# Variants of an antibody Fv against the DRBM domain of A464R

The target was the DRBM domain of putative protein A464R from Paramecium bursaria Chlorella virus 1.

Target sequence (residues cited without a prefix): NYKDRLLKHTRKVELPRPEFVSVFEKGGANPSFIVDVVINGQKISTGTGKSRKDAEQNASKIALHTMGV

Starting Fv (heavy chain H: and light chain L:, each numbered sequentially): VH: QVQLQQSGPRLVRPSQTLSLTCAISGDSGKPIVDYRSWIRQSPSRGLEWLGRTLVKPFRRNDYAVSVKSRITVNPDTSRNQFTLQLNSVTPEDTALYYCARSIYYDEGGILLARFYWGQGTLVTVSS VL: QSALTQPASVSGSPGQSITISCTGTSSDVKNPENLNWYQQHPDKAPKVLLYEVSKRPSGVSSRFSGSKSGNTASLTISGLQAEDQADYHCSSLTTSQNYVFGGGTKLTVL

Predicted complex (target, then binder):
Amino acid sequence: NYKDRLLKHTRKVELPRPEFVSVFEKGGANPSFIVDVVINGQKISTGTGKSRKDAEQNASKIALHTMGV
Amino acid sequence: QVQLQQSGPRLVRPSQTLSLTCAISGDSGKPIVDYRSWIRQSPSRGLEWLGRTLVKPFRRNDYAVSVKSRITVNPDTSRNQFTLQLNSVTPEDTALYYCARSIYYDEGGILLARFYWGQGTLVTVSS
Amino acid sequence: QSALTQPASVSGSPGQSITISCTGTSSDVKNPENLNWYQQHPDKAPKVLLYEVSKRPSGVSSRFSGSKSGNTASLTISGLQAEDQADYHCSSLTTSQNYVFGGGTKLTVL
Repeated sequence: NYKDRLLKHTRKVELPRPEFVSVFEKGGANPSFIVDVVINGQKISTGTGKSRKDAEQNASKIALHTMGV
Repeated sequence: QVQLQQSGPRLVRPSQTLSLTCAISGDSGKPIVDYRSWIRQSPSRGLEWLGRTLVKPFRRNDYAVSVKSRITVNPDTSRNQFTLQLNSVTPEDTALYYCARSIYYDEGGILLARFYWGQGTLVTVSS
Repeated sequence: QSALTQPASVSGSPGQSITISCTGTSSDVKNPENLNWYQQHPDKAPKVLLYEVSKRPSGVSSRFSGSKSGNTASLTISGLQAEDQADYHCSSLTTSQNYVFGGGTKLTVL
């Protein structure tokens, strides 16, 4: 679970808690969700998915990679 | 390995700005998180954290409430050093000042941490 | 008035185990995860003994161990030695991203 890994990582290295900010949500037959990971007011990554949960997981995976984890 | 060497004046007059520099030497490797901190110690207040600057993975400064209006901690990564500036000092700012560094590494999925302290600089604030 | 409370002094004899407590007393330091312990000999800079409650940096003896129960963290020194005579401090990262130190504990080895 990439979201759990991101939250745990930030606690262990004393970073502020990440915020997950919904940028775009579209339901229906072709759902689309875009979520930013924001730490210290800065956008660290953006993820997309067919649910908010999927978008958060993808954003978290990218955030971990960007931080060298 | 990594060493921290402090420099700066040992006597500062009231109302002036206290400025200290901490030079970093030695091989740090490839840390994923890097904090540079200032701490002071006095008989009346013990150890007192003043603030820190994060230089990896992004930039952020945090300062103790007691000094927040007067303090700046600046990184200078190009010269491998960082500074403390404390404005409008009074005799209550007399203390032994330490710089410190906390760095974290990811080695094969294992998080490791290293901690370094300078030897201290006794700063007296007096007329 | 520190947000982290430590006993002023503790003592023990060589070979014994001793424990030093550190208790969070304000809402922003209760149940701290980023609780560190430091050893400080006279006229020396502090040295980190433990971070994240119980983790030892490289080079720190396994005689030093840490634990936490509720708002109280404990540093345990087993097999007490004369060189363990020092001041011991705890610190924690608050919810507002500030560090606070405890008042310190003077350990005397008898």

All structures and outcomes were computational predictions, and none was confirmed by experiment.

(1) H:P57→R greatly reduced predicted binding relative to the starting Fv, which served as the template. In CDR-H2, the proline had rested against the hydrophobic target residues L15 and M67, whereas the mutant could not be placed reliably on the target. A long, charged side chain probably suited this nonpolar patch less well than the compact, rigid ring.

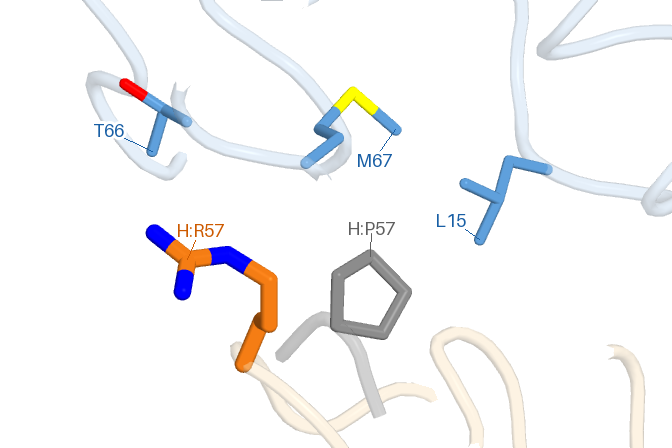
H:P57→R near L15, T66 and M67, with the old side chain in gray, the new one in orange and target residues in blue. Dashes in these pictures mark polar contacts in a single prediction; the text goes by what most predictions agree on, which may be fewer bonds.

(2) With H:Y35→N, predicted affinity fell sharply. This CDR-H1 tyrosine had lain against E14 and formed hydrogen bonds to the backbone of V13 and E14. No dependable binding mode emerged for the mutant. Asparagine can also form hydrogen bonds, but presumably lacked the reach and packing surface of the aromatic ring.

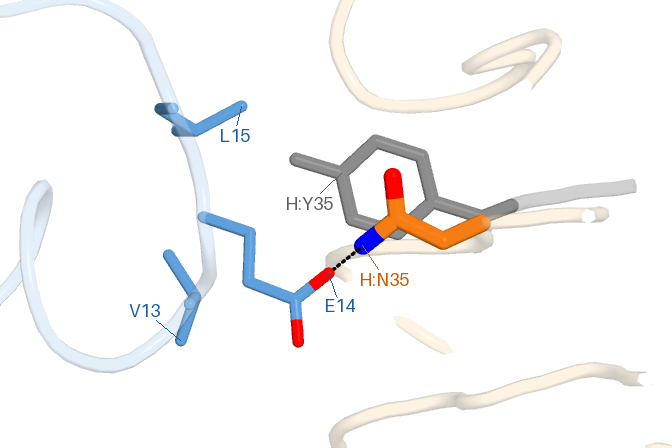
H:Y35→N beside target residues V13, E14 and L15.

(3) H:R60→D caused a large drop in predicted binding. The CDR-H2 arginine had packed against P16 and N40 and hydrogen-bonded to N40. The mutant complex was too uncertain for contacts to be assigned, but the short, oppositely charged aspartate was unlikely to span both target loop residues in the same way.

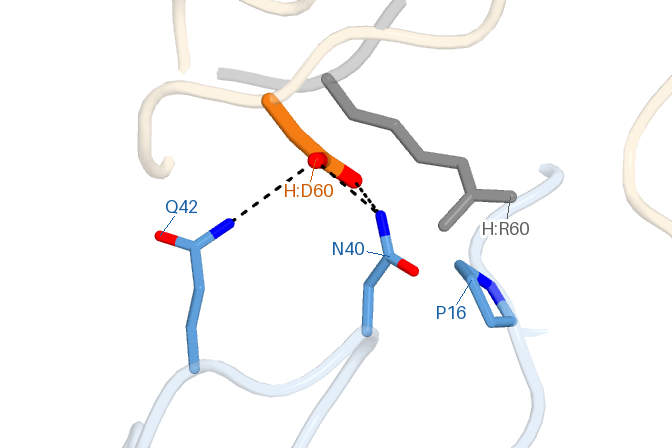
H:R60→D with target residues P16, N40 and Q42.

(4) H:R59→W/L:E33→D improved predicted binding, and this mutant became the template. In CDR-L1, aspartate preserved the glutamate's salt bridge to R11 and also packed against that helical residue. In CDR-H2, the arginine had only grazed N40 and Q42, and the tryptophan likewise made marginal contact with N40. Elsewhere, L:Q97 lost its packing against P16. The shorter acid may have fitted R11 more closely, but neither change was tested alone, so the gain could not be assigned.

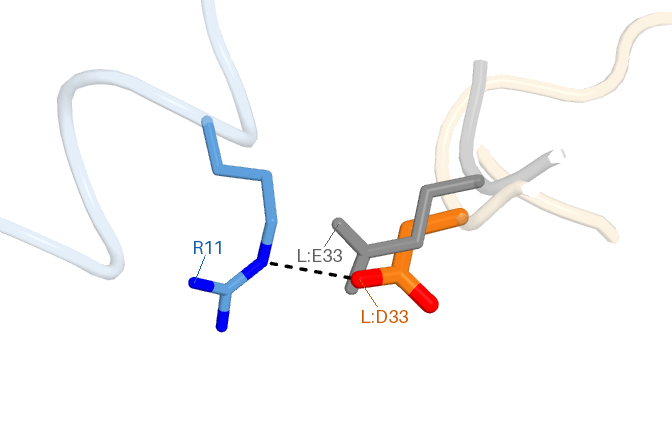
L:E33→D next to target residue R11.

(5) For H:F58→L/L:Q97→N, predicted affinity fell far below that of the template. The CDR-H2 phenylalanine had covered I39, N40 and I44, while the CDR-L3 glutamine had skimmed E14, L15 and P16. The mutant adopted a different orientation, with H:L58 against T66 and L:N97 loosely near G68 and V69. Loss of the aromatic ring may have released the Fv from the two strand isoleucines, although the light-chain change could also have contributed.

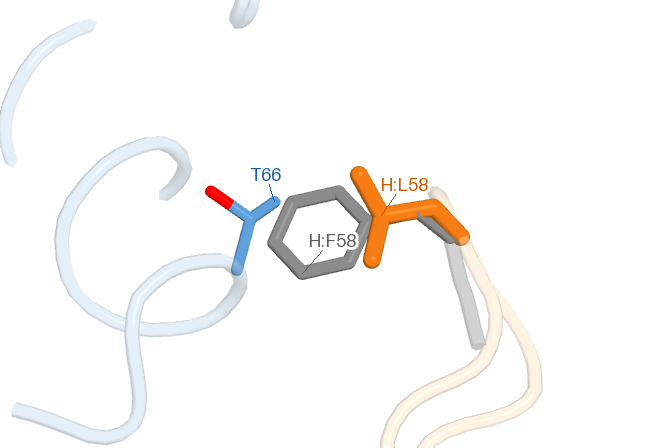
H:F58→L with target residue T66, the template being superimposed on the mutant's pose.

(6) H:L111→W strongly reduced predicted binding. The CDR-H3 leucine had sat against the helical residues K12 and V13, and the mutant gave no trustworthy arrangement on the target. Since both side chains are hydrophobic, the bulk or shape of the indole was the likelier problem.

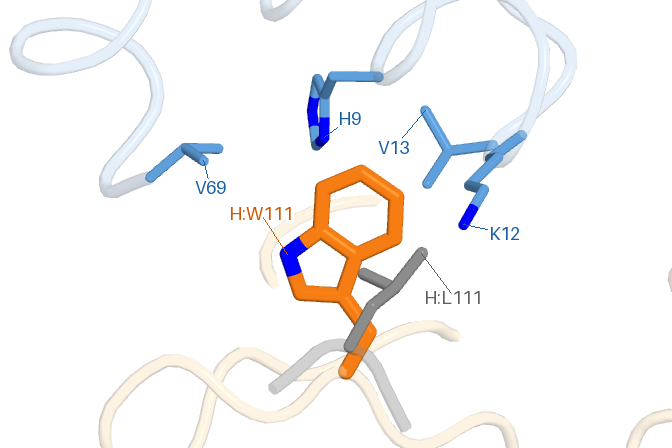
H:L111→W among target residues H9, K12, V13 and V69.

(7) The paired changes H:Y35→R/H:F58→E lowered predicted affinity steeply. They replaced both the tyrosine that engaged V13 and E14 and the phenylalanine that covered I39, N40 and I44, and the position of the mutant Fv was left uncertain. A carboxylate would be costly to bury against isoleucines, but the two effects could not be separated here.

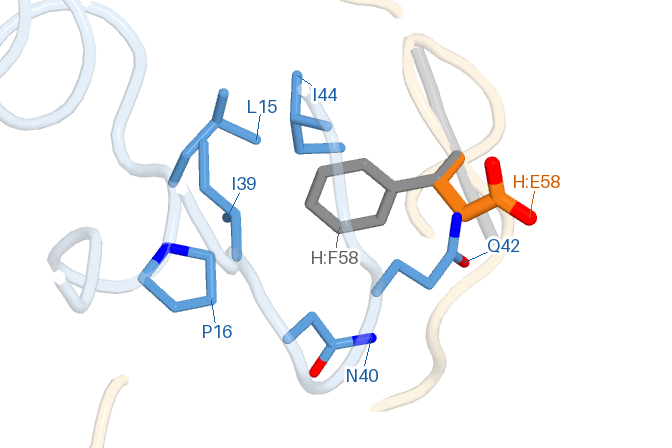
H:F58→E near L15, P16, I39, N40, Q42 and I44, with the mutant superimposed on the template's pose.

(8) H:P57→L left predicted binding greatly reduced. In the template, the proline had packed against L15; no reliable complex was obtained with leucine. Because a nonpolar replacement fared poorly, as arginine had, hydrophobicity alone seemed insufficient. The position probably depended on proline's small size or its restraint of the CDR-H2 backbone.

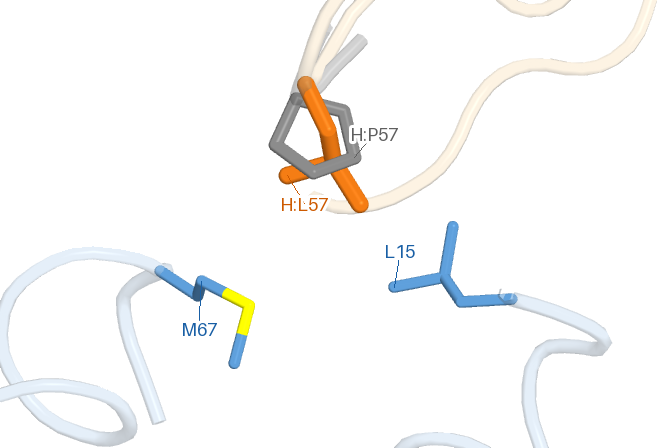
H:P57→L beside L15 and M67, with the mutant overlaid on the template's pose.

(9) After H:L54→P/L:L93→T, predicted affinity fell by a wide margin. The CDR-H2 leucine had contacted L15, and the CDR-L3 leucine had lain against E14. The Fv docked differently, leaving H:P54 only brushing T66 and L:T93 at the fringe of G68 and V69. Both changes removed nonpolar surface, and proline may also have distorted the loop, but their shares of the loss were unresolved.

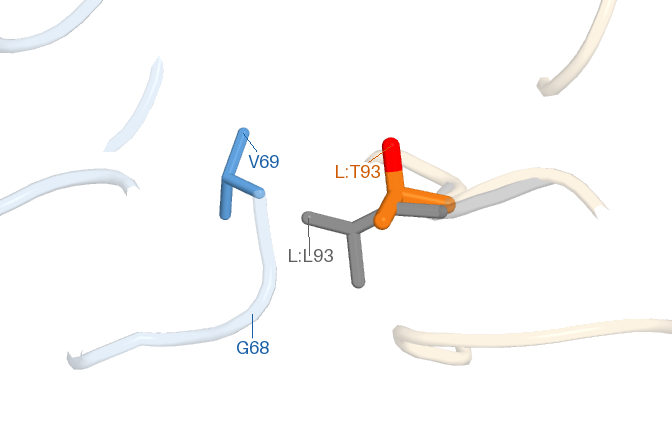
L:L93→T near G68 and V69, with the template overlaid on the mutant's pose.

(10) H:F58→I sharply reduced predicted binding. Phenylalanine had reached I39, N40 and I44, whereas isoleucine kept I39 and picked up Q42 but no longer packed against N40 or I44. This single change suggested that the patch favored a broad aromatic face over a branched aliphatic group, consistent with the double mutants carrying leucine or glutamate here.

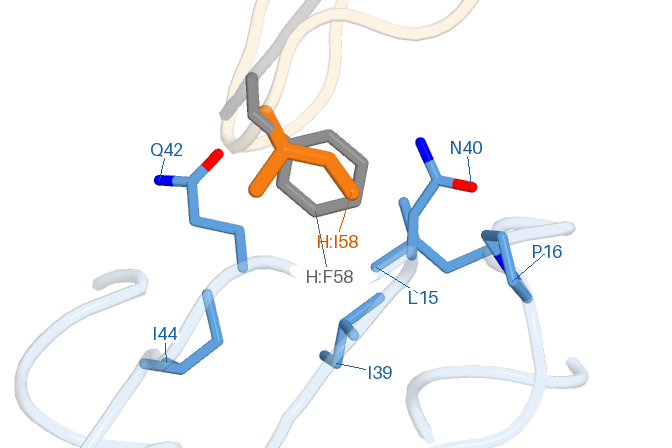
H:F58→I with target residues L15, P16, I39, N40, Q42 and I44.

(11) With L:Q97→Y, predicted affinity rose, and the change was carried into the template. The glutamine had made only glancing contact with E14, L15 and P16, while the tyrosine packed against P16. Aromatic rings often stack favorably on proline, which plausibly gave CDR-L3 a firmer hold on this target loop.

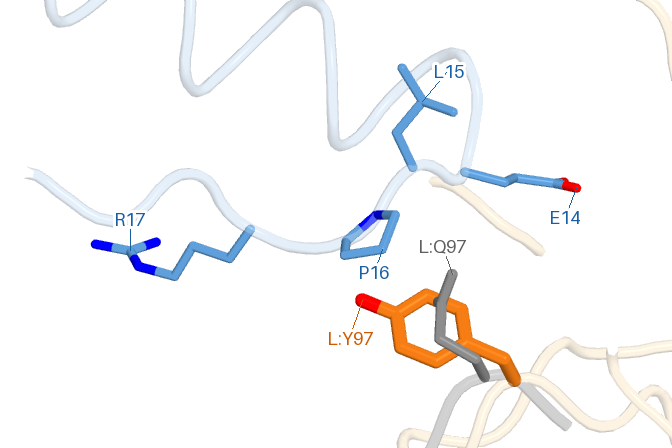
L:Q97→Y alongside target residues E14, L15, P16 and R17.

(12) H:S102→R improved predicted binding and was retained in the template. The CDR-H3 serine had made no consistent contact with the target, but the longer arginine formed a salt bridge with E14. That glutamate was already surrounded by residues from both chains, so an added positive charge probably helped to compensate for its burial.

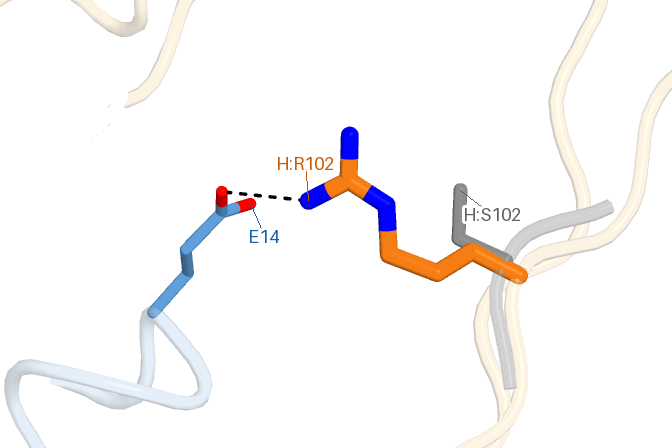
H:S102→R and target residue E14.

(13) H:V33→L/L:Y99→W produced a large fall in predicted affinity. The CDR-H1 valine had rested on V13, and the CDR-L3 tyrosine had both packed against E14 and hydrogen-bonded to it. The mutant had no well-defined placement. Both replacements were larger, and tryptophan lacked the tyrosine hydroxyl, so crowding or a lost hydrogen bond could have been responsible; neither change was isolated.

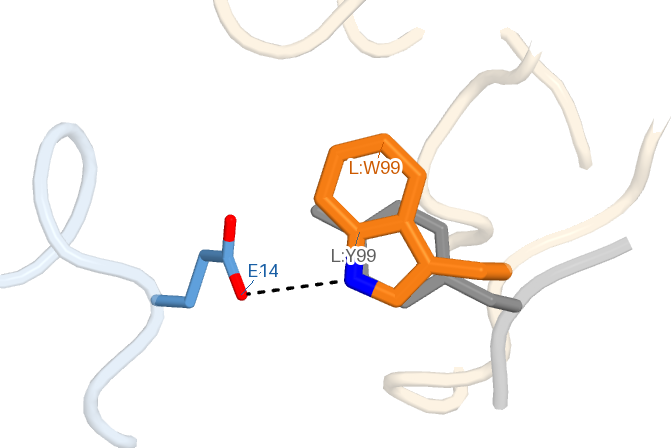
L:Y99→W next to target residue E14.

(14) For H:D106→L/L:E52→W, predicted binding was much reduced. The CDR-L2 glutamate had packed against K12 and formed a salt bridge with it, whereas tryptophan lay against V13. In CDR-H3, the aspartate had grazed G68 and V69, and the leucine only grazed I44. Contacts of H:I32 with G68, H:P57 with M67 and H:F58 with L15 also disappeared. Removing the charge pair may have let the interface slip, although a contribution from the heavy-chain change could not be excluded.

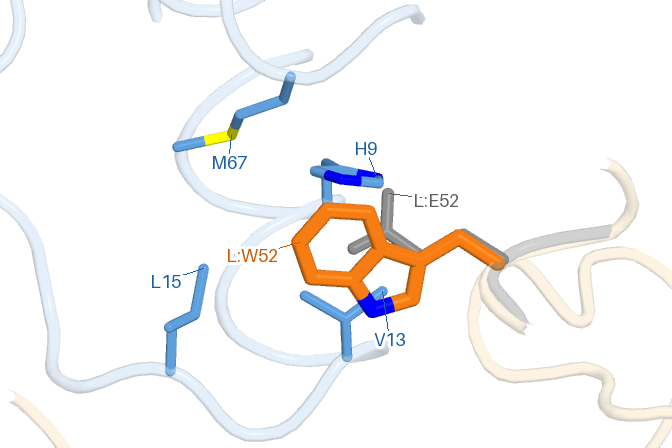
L:E52→W near H9, V13, L15 and M67, with the template superimposed on the mutant's pose.

(15) On its own, H:Y35→R greatly lowered predicted affinity. Arginine preserved the hydrogen bonds to the V13 and E14 backbone and exchanged the tyrosine's packing against E14 for a salt bridge. H:Y104 gained a hydrogen bond to the K12 backbone, but H:R52 lost its salt bridge to E14 and H:F58 its contact with N40. The new arginine may therefore have displaced an existing charge partner. Together with the asparagine mutant, this suggested that the ring mattered as well as the hydrogen bonds.

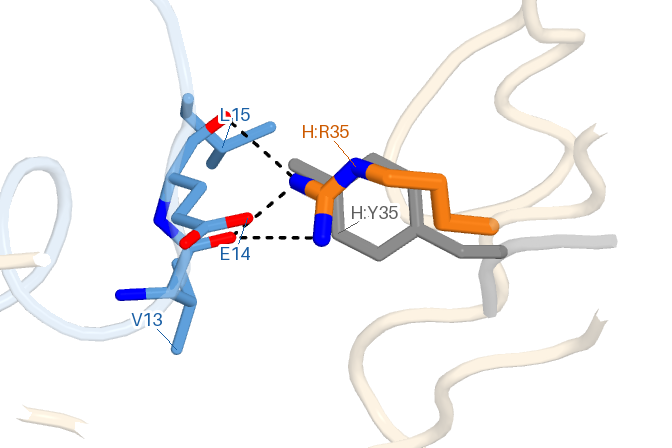
H:Y35→R beside target residues V13, E14 and L15.

The best design overall was mutant 12, which carried H:R59→W/H:S102→R/L:E33→D/L:Q97→Y. Its predicted binding was greatly improved over the starting Fv, and its interface was modelled with confidence.

Final Fv: VH: QVQLQQSGPRLVRPSQTLSLTCAISGDSGKPIVDYRSWIRQSPSRGLEWLGRTLVKPFWRNDYAVSVKSRITVNPDTSRNQFTLQLNSVTPEDTALYYCARRIYYDEGGILLARFYWGQGTLVTVSS VL: QSALTQPASVSGSPGQSITISCTGTSSDVKNPDNLNWYQQHPDKAPKVLLYEVSKRPSGVSSRFSGSKSGNTASLTISGLQAEDQADYHCSSLTTSYNYVFGGGTKLTVL

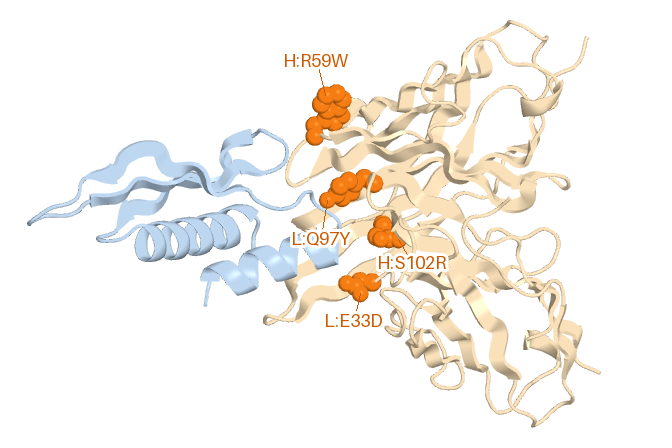
The whole final complex, with the target in pale blue, the Fv in pale orange and side chains that differ from the start as orange spheres.

Overall, the predictions favored a binder that enclosed E14 with tyrosines at H:35 and L:99, arginines at H:52 and H:102, and packing from L:N34 and L:L93. The neighboring surface was best matched by phenylalanine at H:58 over I39 and I44, proline at H:57 against L15 and M67, and leucine at H:54 against L15. P16 favored an aromatic ring at L:97 and an arginine at H:60 that also reached N40. Along the helix, the preferred design placed modest aliphatic side chains at H:33 and H:111 against V13, and an acid at L:52 opposite K12. H:W59 and L:D33 were supported only as a pair, and neither was among the final interface contacts; evidence for H:33, H:54, L:52, L:93 and L:99 likewise came from paired changes. The predictions disfavored replacing the rings at H:35, H:57 or H:58, adding bulk at H:111, or reversing the charge at H:60. Extra positive charge near E14 was favored at a previously unengaged position, but not at the expense of H:Y35.